The helical surface of the Clostridia HTH-type transcriptional regulator SinR posed a mixed chemical problem. Aromatic and aliphatic side chains lay among acidic and basic ones, so a binder had to cover greasy patches while accommodating the charges around them.

Target sequence: MMNIGNVIKKYRKELGYTQEEMANRLGVTTPAVNKWENGNSNPDIELLAPIARLLHISLDTLLSFRENLTDLEIEEMIHKMDKMFSEEGFEKTYQWAVNTIKEYSNCNLLIWQIAVMLDSRRIIGMCENPDRYDEQINSWYEMALSDKDEKIQHYAADSLFGFYLRKKNYEMAEKYLNYFSDYDPMKKVKQGQLYMKQGKKRRGI

Starting nanobody (VHH): QLQLVESGGGLVQAGGSMRLSCAASRNIGFYEMGWHRQAPGKQRELVAKILYSRPDYADSVKGRFTISRDNTKNTVYLQMNSLKVEDTAVYYCAAISLASLETYWGQGTQVTVSS

Predicted starting complex, target first:
């Protein structure tokens, strides 16, 4: 991933500007430009537009911004995360997940998959205190549930149903069955699971 | 509900090769797929799994077995090379839903390796 300093250096050199020439045009010091380019500081937010205009690039290019992650990019992130559980441990992987979601906070597909990975790996015993992560995992599932894509909504609702069923919170689990179509045969299966767990059974269904 | 049907098992001589297939009844894009095996008198054990495109293998089969998936055909494969008598087992396809975290199993296919 290219940081803002590397982008500045690349496009400054393409235009043939020295750091001093760039600093003079922006009204900053040459050491400030040098610190930006070697990663020791970032430009003030008020300078981003002037920098982009000077370099003849968009703000998106300057910040290395992509509006949407591709499916392949999401998959690569999940592969990295899965590797981290065994190589770095659960807690470091969790902290990576928190920071990653802060960066991609509008990508509900990624958020959902990260939550699933944490939930899955805590269930199989890869962490010492699995209940510690309940609130965060639940919150991320709820964020994914808010997506406009009905497939993502459905997957998040399924995850939330399972989450509350495992916690024996059957009232909350029932809430998420409403995201399933009455014509979806899985809805009846999940209704049956819920009724069995509650000790309430519908005769003849 | 996800149904899994294994095929490709049978009898093979030691040192030989065999390819197992597992056909899924639904799209498997958000499933962690895997192969398990159970030898007579032993517990079922993981052989290989694949999360999206990343495989992972039991030590006993590394370098000899390859798991792969074709999501457009809803199918998972296990290529088994350099087969040994101790590879004799019933091989089961498994799928873990990444949404519900429920596990689904096939009925199994027998692999017999003769010396």
């Amino acid at each position: 991933m290219m940081n803002i300093g590397n982008v500045i250096k690349k496009y400054r050199k393409e235009l043939g500007y020295t750091q001093e020439e760039m600093a003079n045009r922006l009204g900053v010091t040459t050491p400030a430009v040098n610190k930006w380019e070697n990663g020791n500081s970032n430009p003030d937010i008020e300078l981003l537009a002037p920098i982009a205009r000077l370099l003849h690039i968009s703000l998106d290019t300057l910040l290395s911004f992509r509006e949407n992650l591709t499916d392949l990019e999401i998959e690569e992130m999940i592969h990295k995360m899965d590797k981290m559980f065994s190589e770095e441990g659960f807690e470091k992987t969790y902290q990576w997940a928190v920071n990653t979601i802060k960066e991609y906070s509008n990508c509900n597909l990624l958020i959902w998959q990260i939550a699933v990975m944490l939930d899955s790996r805590r269930i199989i015993g890869m962490c010492e205190n699995p209940d510690r992560y309940d609130e965060q995992i639940n919150s991320w599932y709820e964020m994914a549930l808010s997506d406009k894509d009905e497939k993502i909504q459905h997957y998040a609702a399924d995850s939330l149903f399972g989450f509350y069923l495992r916690k024996k919170n059957y009232e909350m689990a029932e809430k998420y069955l409403n995201y399933f179509s009455d014509y979806d045969p899985m809805k009846k299966v999940k209704q049956g699971q819920l009724y069995m767990k509650q000790g309430k059974k519908r005769r003849g269904i | 509900q996800l149904q899994l049907v294994e095929s490709g098992g049978g009898l093979v001589q030691a040192g030989g090769s065999m390819r197992l297939s597992c056909a899924a009844s639904r799209n498997i894009g958000f499933y962690e797929m895997g192969w398990h095996r159970q030898a007579p008198g032993k517990q079922r054990e993981l052989v290989a799994k694949i999360l999206y495109s990343r495989p992972d293998y039991a030590d006993s089969v590394k370098g000899r077995f390859t798991i792969s998936r074709d999501n457009t055909k809803n199918t998972v494969y296990l290529q088994m090379n350099s087969l040994k008598v101790e590879d004799t087992a019933v091989y089961y396809c498994a799928a873990i839903s990444l949404a519900s975290l429920e596990t689904y199993w096939g009925q199994g296919t027998q692999v017999t390796v003769s010396s």

All structures and changes in binding described here were predicted, not measured. Numbering runs sequentially along each chain and follows no antibody scheme. Each candidate was made from, and compared with, the reference, meaning the best design so far.

The first candidate was F30N+S53I. In the starting nanobody, F30 of CDR1 lay against target W112 and Y155, while S53 of CDR2 made a backbone hydrogen bond with target E75. The candidate ranked far lower and could not be placed confidently. Losing an aromatic ring beside two others was a plausible cause, although S53I may have contributed.

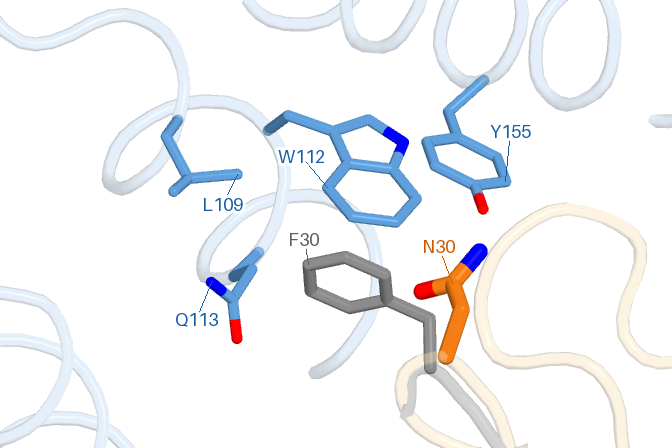
F30N laid onto the earlier pose, with the old side chain gray, the new one orange, and target L109, W112, Q113 and Y155 blue. Each close-up shows one of several predicted models, with close polar atoms joined by dashes; a bond that most other predictions lack is treated as absent in the text.

L51S+Y52G changed adjacent CDR2 residues. L51 had touched target D82 and M117 and made a backbone hydrogen bond with H79; Y52 had rested on target E75, I78 and Q113, hydrogen bonding to the last. Predicted binding was far worse, with no reliable pose. Removing both large side chains probably stripped away much of this loop's packing.

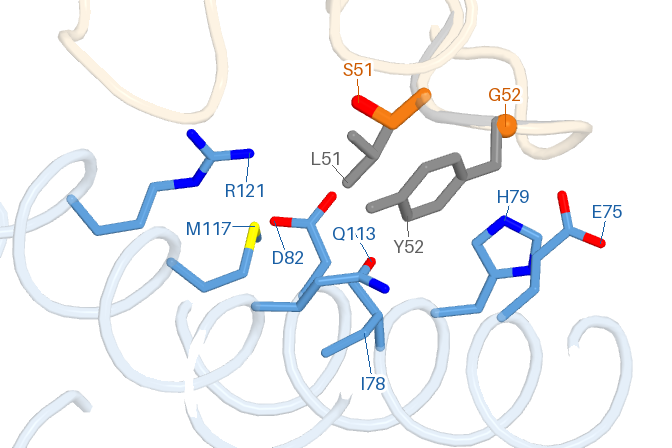
L51S+Y52G superimposed on the earlier pose, near target I78, H79, Q113 and M117.

In CDR3, L101D+Y104V replaced a leucine that contacted target D119 and S120 and a tyrosine that only grazed target M186. This pair ranked far worse and yielded no trustworthy complex. A carboxylate beside target D119 could have been repelled, but its effect was not separated from that of Y104V.

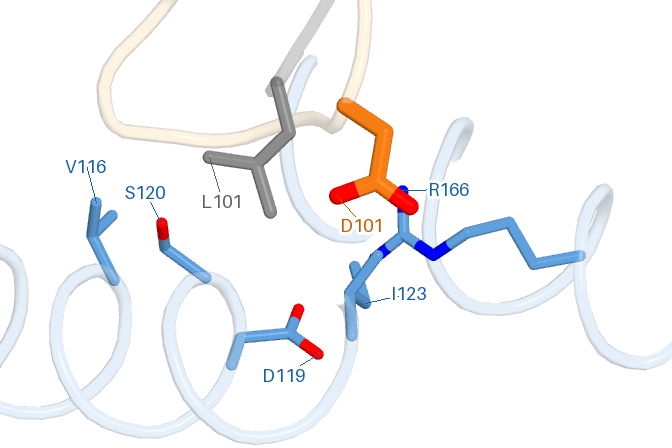
L101D laid onto the earlier pose beside target V116, D119, S120 and I123.

L101G alone removed the side chain that met target D119 and S120. The result was expected to be a much weaker binder, and its placement was uncertain. Since no charge had been added, lost leucine packing or the extra flexibility of glycine seemed the likely cause.

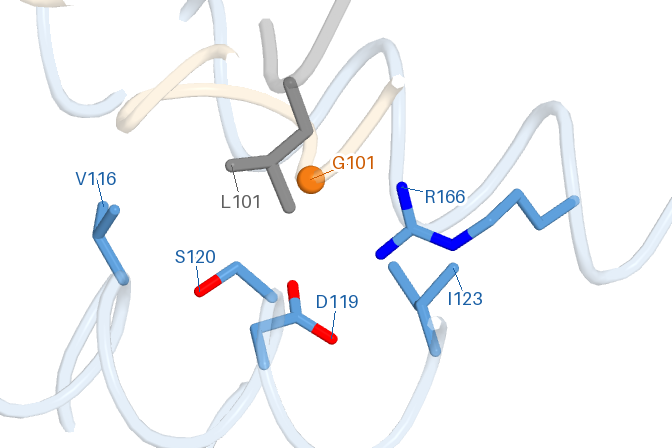
L101G with target V116, D119, S120, I123 and R166.

Y52I+S53T put beta-branched residues where tyrosine had met target E75, I78 and Q113 and serine had bonded to E75. It ranked far below the reference, without a dependable pose. Isoleucine is hydrophobic but lacks tyrosine's flat ring and hydroxyl, and either mutation might also have strained the loop.

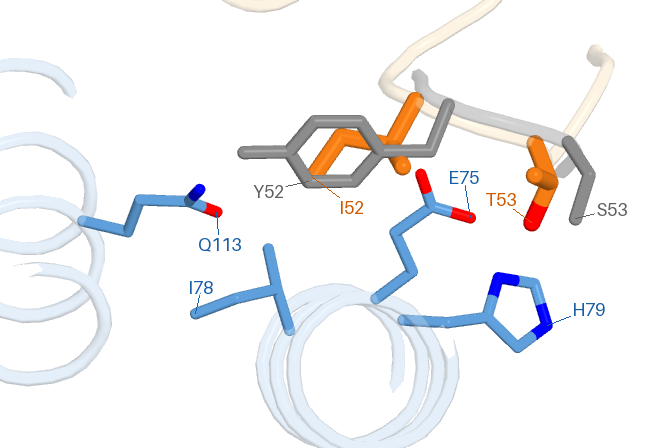
Y52I+S53T beside target E75, I78, H79 and Q113.

Y52H+L101N altered both the tyrosine bonded to target Q113 and the leucine lying on target D119 and S120. The candidate was predicted to bind far worse, and no convincing arrangement emerged. Both replacements offered less nonpolar surface, which may have loosened both loops.

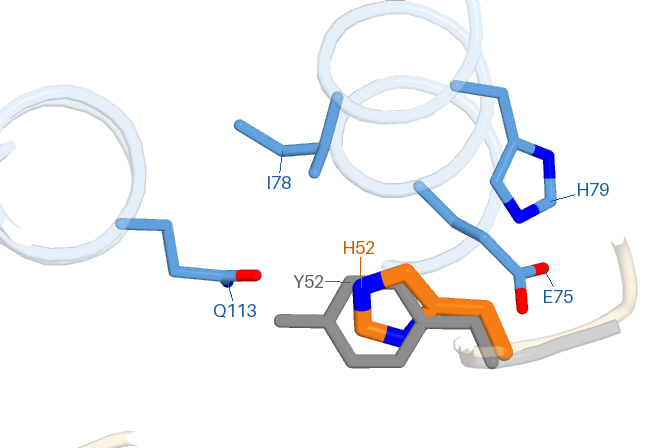
Y52H overlaid on the earlier pose, with target E75, I78, H79 and Q113.

E32D+Y52H paired the same replacement of the Q113-bonding tyrosine with a CDR1 change. Binder E32 had formed a salt bridge with target R121 while sitting near the like-charged D82. The ranking fell steeply, leaving the pose unresolved. The shorter aspartate might not have reached R121, though Y52H could equally have been responsible.

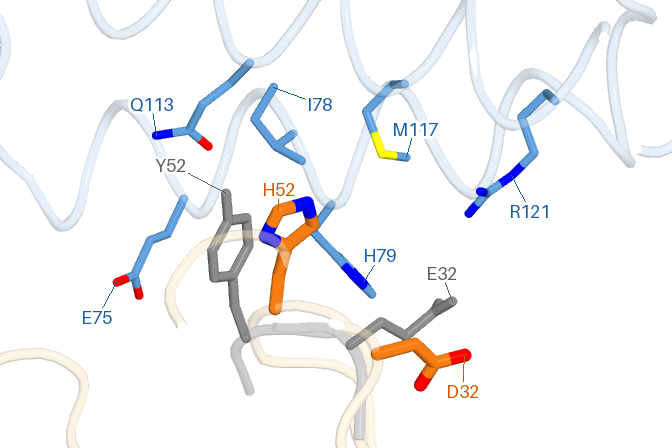
E32D+Y52H among target E75, I78, Q113, M117 and R121.

E32R+Y104F reversed the charge facing target R121 and removed the hydroxyl from the tyrosine that brushed target M186. It ranked far lower, with no credible docking geometry. Arginine might have suited target D82, but exchanging a salt bridge for repulsion from R121 plausibly outweighed that. The share due to Y104F remained unknown.

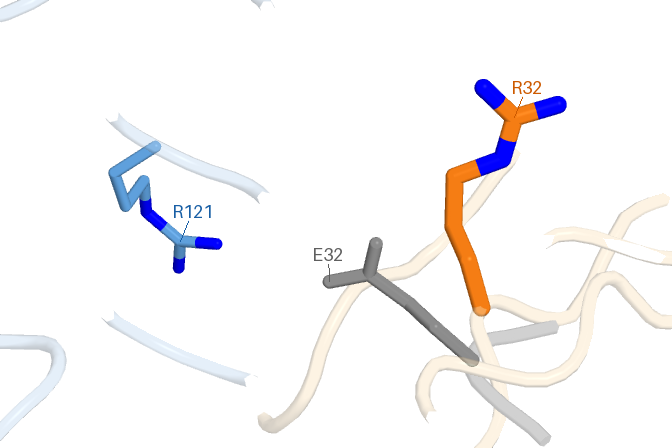
E32R next to target R121.

R54I changed a CDR2 arginine that had leaned on target H79 and K83. The modelled interface deteriorated. Isoleucine touched target E75 and H79, and binder L51 lost its backbone hydrogen bond with H79. The branched side chain may have shifted the loop unfavorably.

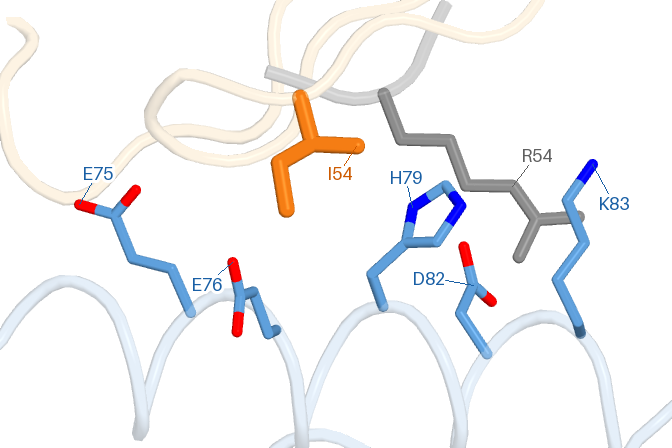
R54I with target E75, E76, H79 and K83.

F30H+A99P was again made from the starting design. F30 had contacted target W112 and Y155, while A99 in CDR3 had touched target D158 and made a backbone hydrogen bond with S159. This candidate ranked higher and became the reference.

H30 kept both aromatic partners and added a hydrogen bond to Y155. P99 retained alanine's contacts, reached W112 and Y155, and gained a hydrogen bond between its own backbone and that of S159. Proline restricts backbone rotation, so it may have held CDR3 in a suitable shape while supplying more packing surface. This comparison could not apportion the credit.

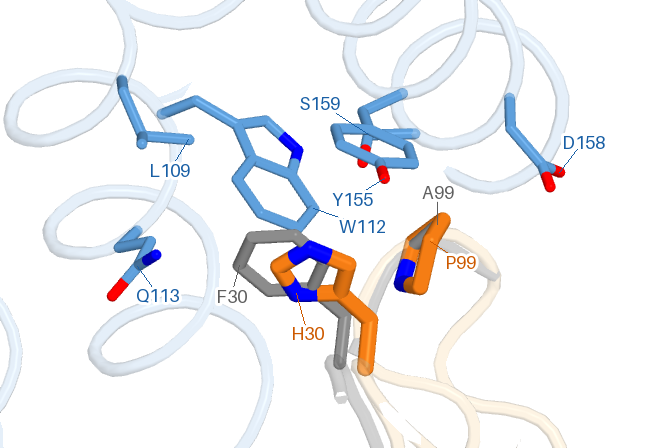
F30H+A99P near target W112, Y155, D158 and S159.

G29R+H30F gave a side chain to a CDR1 position with no persistent target contact and reverted the histidine bonded to target Y155. Predicted binding improved, so the reference now carried G29R+A99P.

R29 formed a salt bridge with target D71, and F30 packed against W112 and Y155 without the hydrogen bond. CDR2 also adjusted: Y52 gained contact with target H79 and R54 with K83, while L51 lost its packing on D82 and S53 its bond to E75. The new charge pair was an attractive explanation, although the reversion may also have mattered.

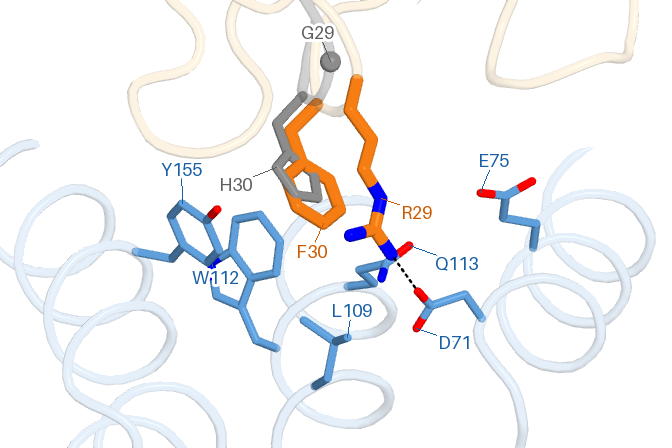
G29R+H30F with target D71, E75, W112 and Y155.

Y52P+S53R replaced the tyrosine that now covered target E75, I78 and H79 and bonded to Q113, along with a serine that only skimmed H79. It ranked far worse and had no reliable binding mode. Proline could supply neither the aromatic ring nor the hydroxyl and may have distorted CDR2, while arginine added bulk next door.

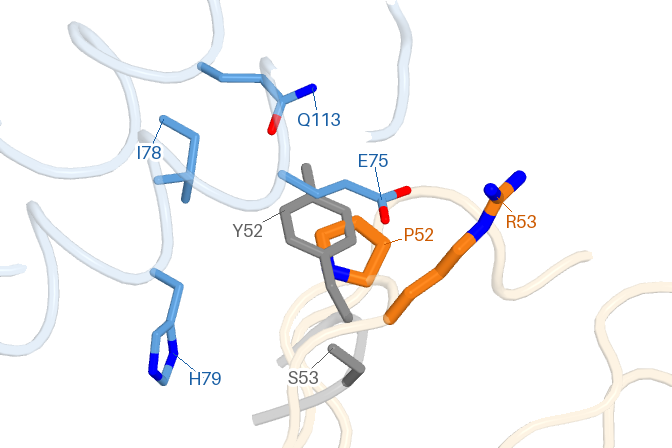
Y52P+S53R facing target E75, I78, H79 and Q113.

L51S was then tried alone, at a leucine whose remaining packing partner was target M117. The candidate was expected to bind far more weakly, and its orientation could not be established. Leucine against methionine is a good hydrophobic match, which a small polar serine presumably could not reproduce.

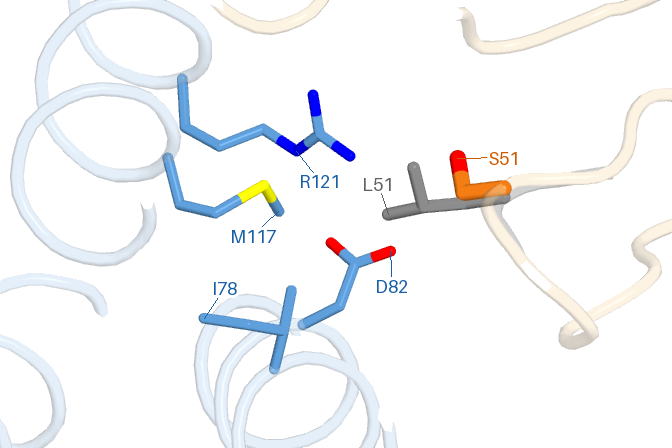
L51S laid onto the earlier pose near target I78, D82, M117 and R121.

S53R+L98E changed the serine at the edge of target H79 and a CDR3 leucine seated on target W112 and V116. It ranked far lower, with no well-defined complex. Burying glutamate against nonpolar residues would cost it its hydration, a likely penalty, though S53R was never tested alone.

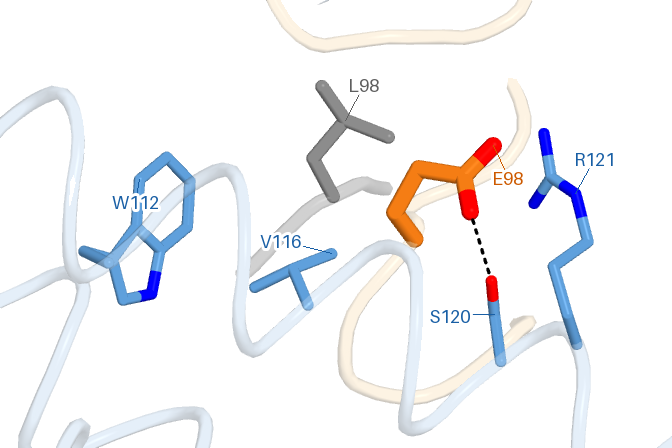
L98E beside target W112, V116, S120 and R121.

R29K+P99Q exchanged the arginine paired with target D71 and the proline that met target W112, Y155, D158 and S159. The modelled interface deteriorated sharply.

K29 kept the salt bridge, and Q99 kept the packing partners and a backbone hydrogen bond with S159, but the backbone-to-backbone bond disappeared. Binder L98 lost target W112, and binder D56 came close to the like-charged target D82. New contacts from L51 to target D82 and from S100 to target R166 evidently did not compensate. Losing proline's constraint may have reseated the binder, although a cost from lysine could not be excluded.

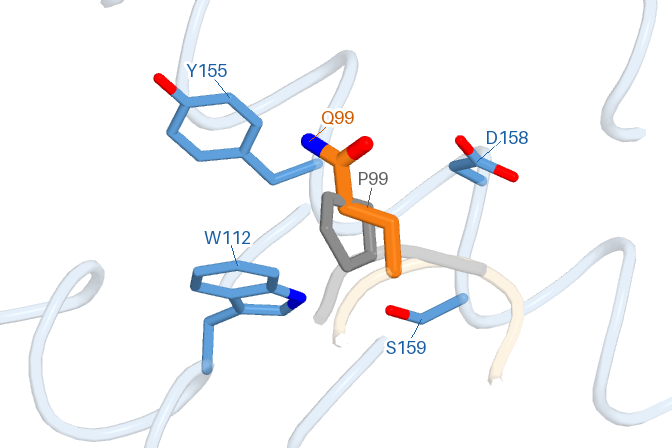
P99Q with target W112, Y155, D158 and S159.

Y52F+P99A removed the hydroxyl from the tyrosine bonded to target Q113 and returned the proline beside target W112 and Y155 to alanine. It was predicted to bind far worse.

F52 preserved the ring's packing but lost the hydrogen bond, and A99 lost Y155 and the backbone-to-backbone bond with S159. Binder L98 again left target W112, and R54 left K83, although F30 gained target Q113 and E32 moved away from D82. The recurring CDR3 losses suggested a structural role for proline, while the missing hydroxyl may have added its own penalty.

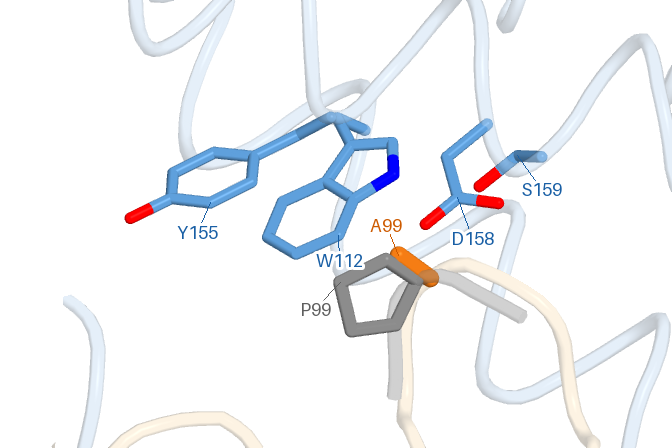
P99A near target W112, Y155, D158 and S159.

F30I+S100T altered the ring lying on target W112 and Y155 and a CDR3 serine in only marginal contact with target D158, R166 and K190. It ranked far below the reference and gave no dependable pose. Isoleucine may have fitted the aromatic patch less well than the flat rings of phenylalanine or histidine, or threonine may have crowded CDR3.

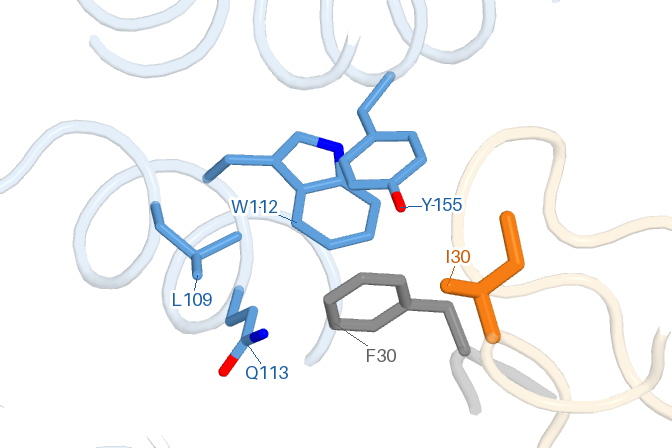
F30I beside target L109, W112, Q113 and Y155.

R54Y replaced the CDR2 arginine resting on target H79 and K83. The candidate ranked higher and became the reference. Y54 packed against target E76 and H79, while binder Y52 gave up its H79 contact. Removing a positive charge near K83 might have helped, but R54I had also done that and ranked lower, albeit in the starting background. A broad ring against H79 was therefore the likelier advantage.

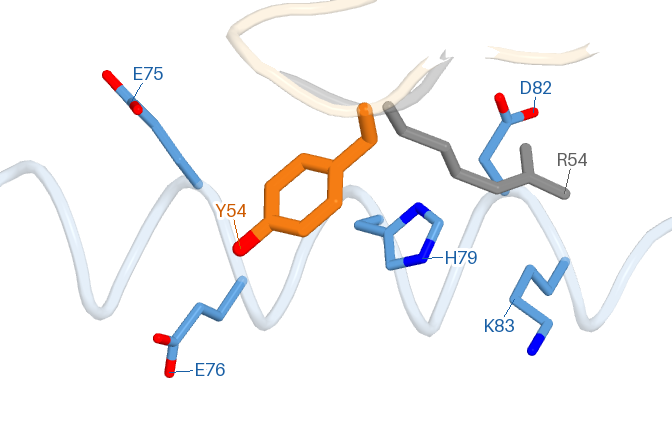
R54Y with target E75, E76, H79 and K83.

The best design overall carried G29R+R54Y+A99P. It ranked far above the start and had a confidently predicted interface.

Final sequence: QLQLVESGGGLVQAGGSMRLSCAASRNIRFYEMGWHRQAPGKQRELVAKILYSYPDYADSVKGRFTISRDNTKNTVYLQMNSLKVEDTAVYYCAAISLPSLETYWGQGTQVTVSS

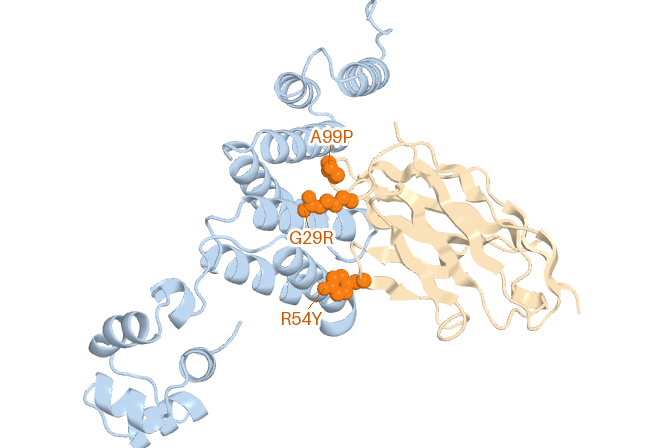
The whole final complex, with the target pale blue, the binder pale orange, and the side chains changed by G29R+R54Y+A99P as orange spheres.

Taken together, the predictions favored a binder that covered target W112 and Y155 with a flat ring at position 30 and proline at 99, whose backbone also bonded to target S159. They favored leucines at 51, 98 and 101, facing target M117, W112/V116 and D119/S120 respectively, with single mutations supporting 51 and 101. Tyrosine was preferred at 52, packing on target E75 and I78 and bonding to Q113, and at 54, against target E76 and H79.

Around this packing, the preferred design paired R29 with target D71 and E32 with target R121, and kept the untested hydrogen bond from E102 to target Q193. The predictions argued against small or polar replacements for the leucines and against isoleucine at 54. On the less direct evidence of paired mutations, they also discouraged giving up the ring at 30 or replacing E32, Y52 or P99.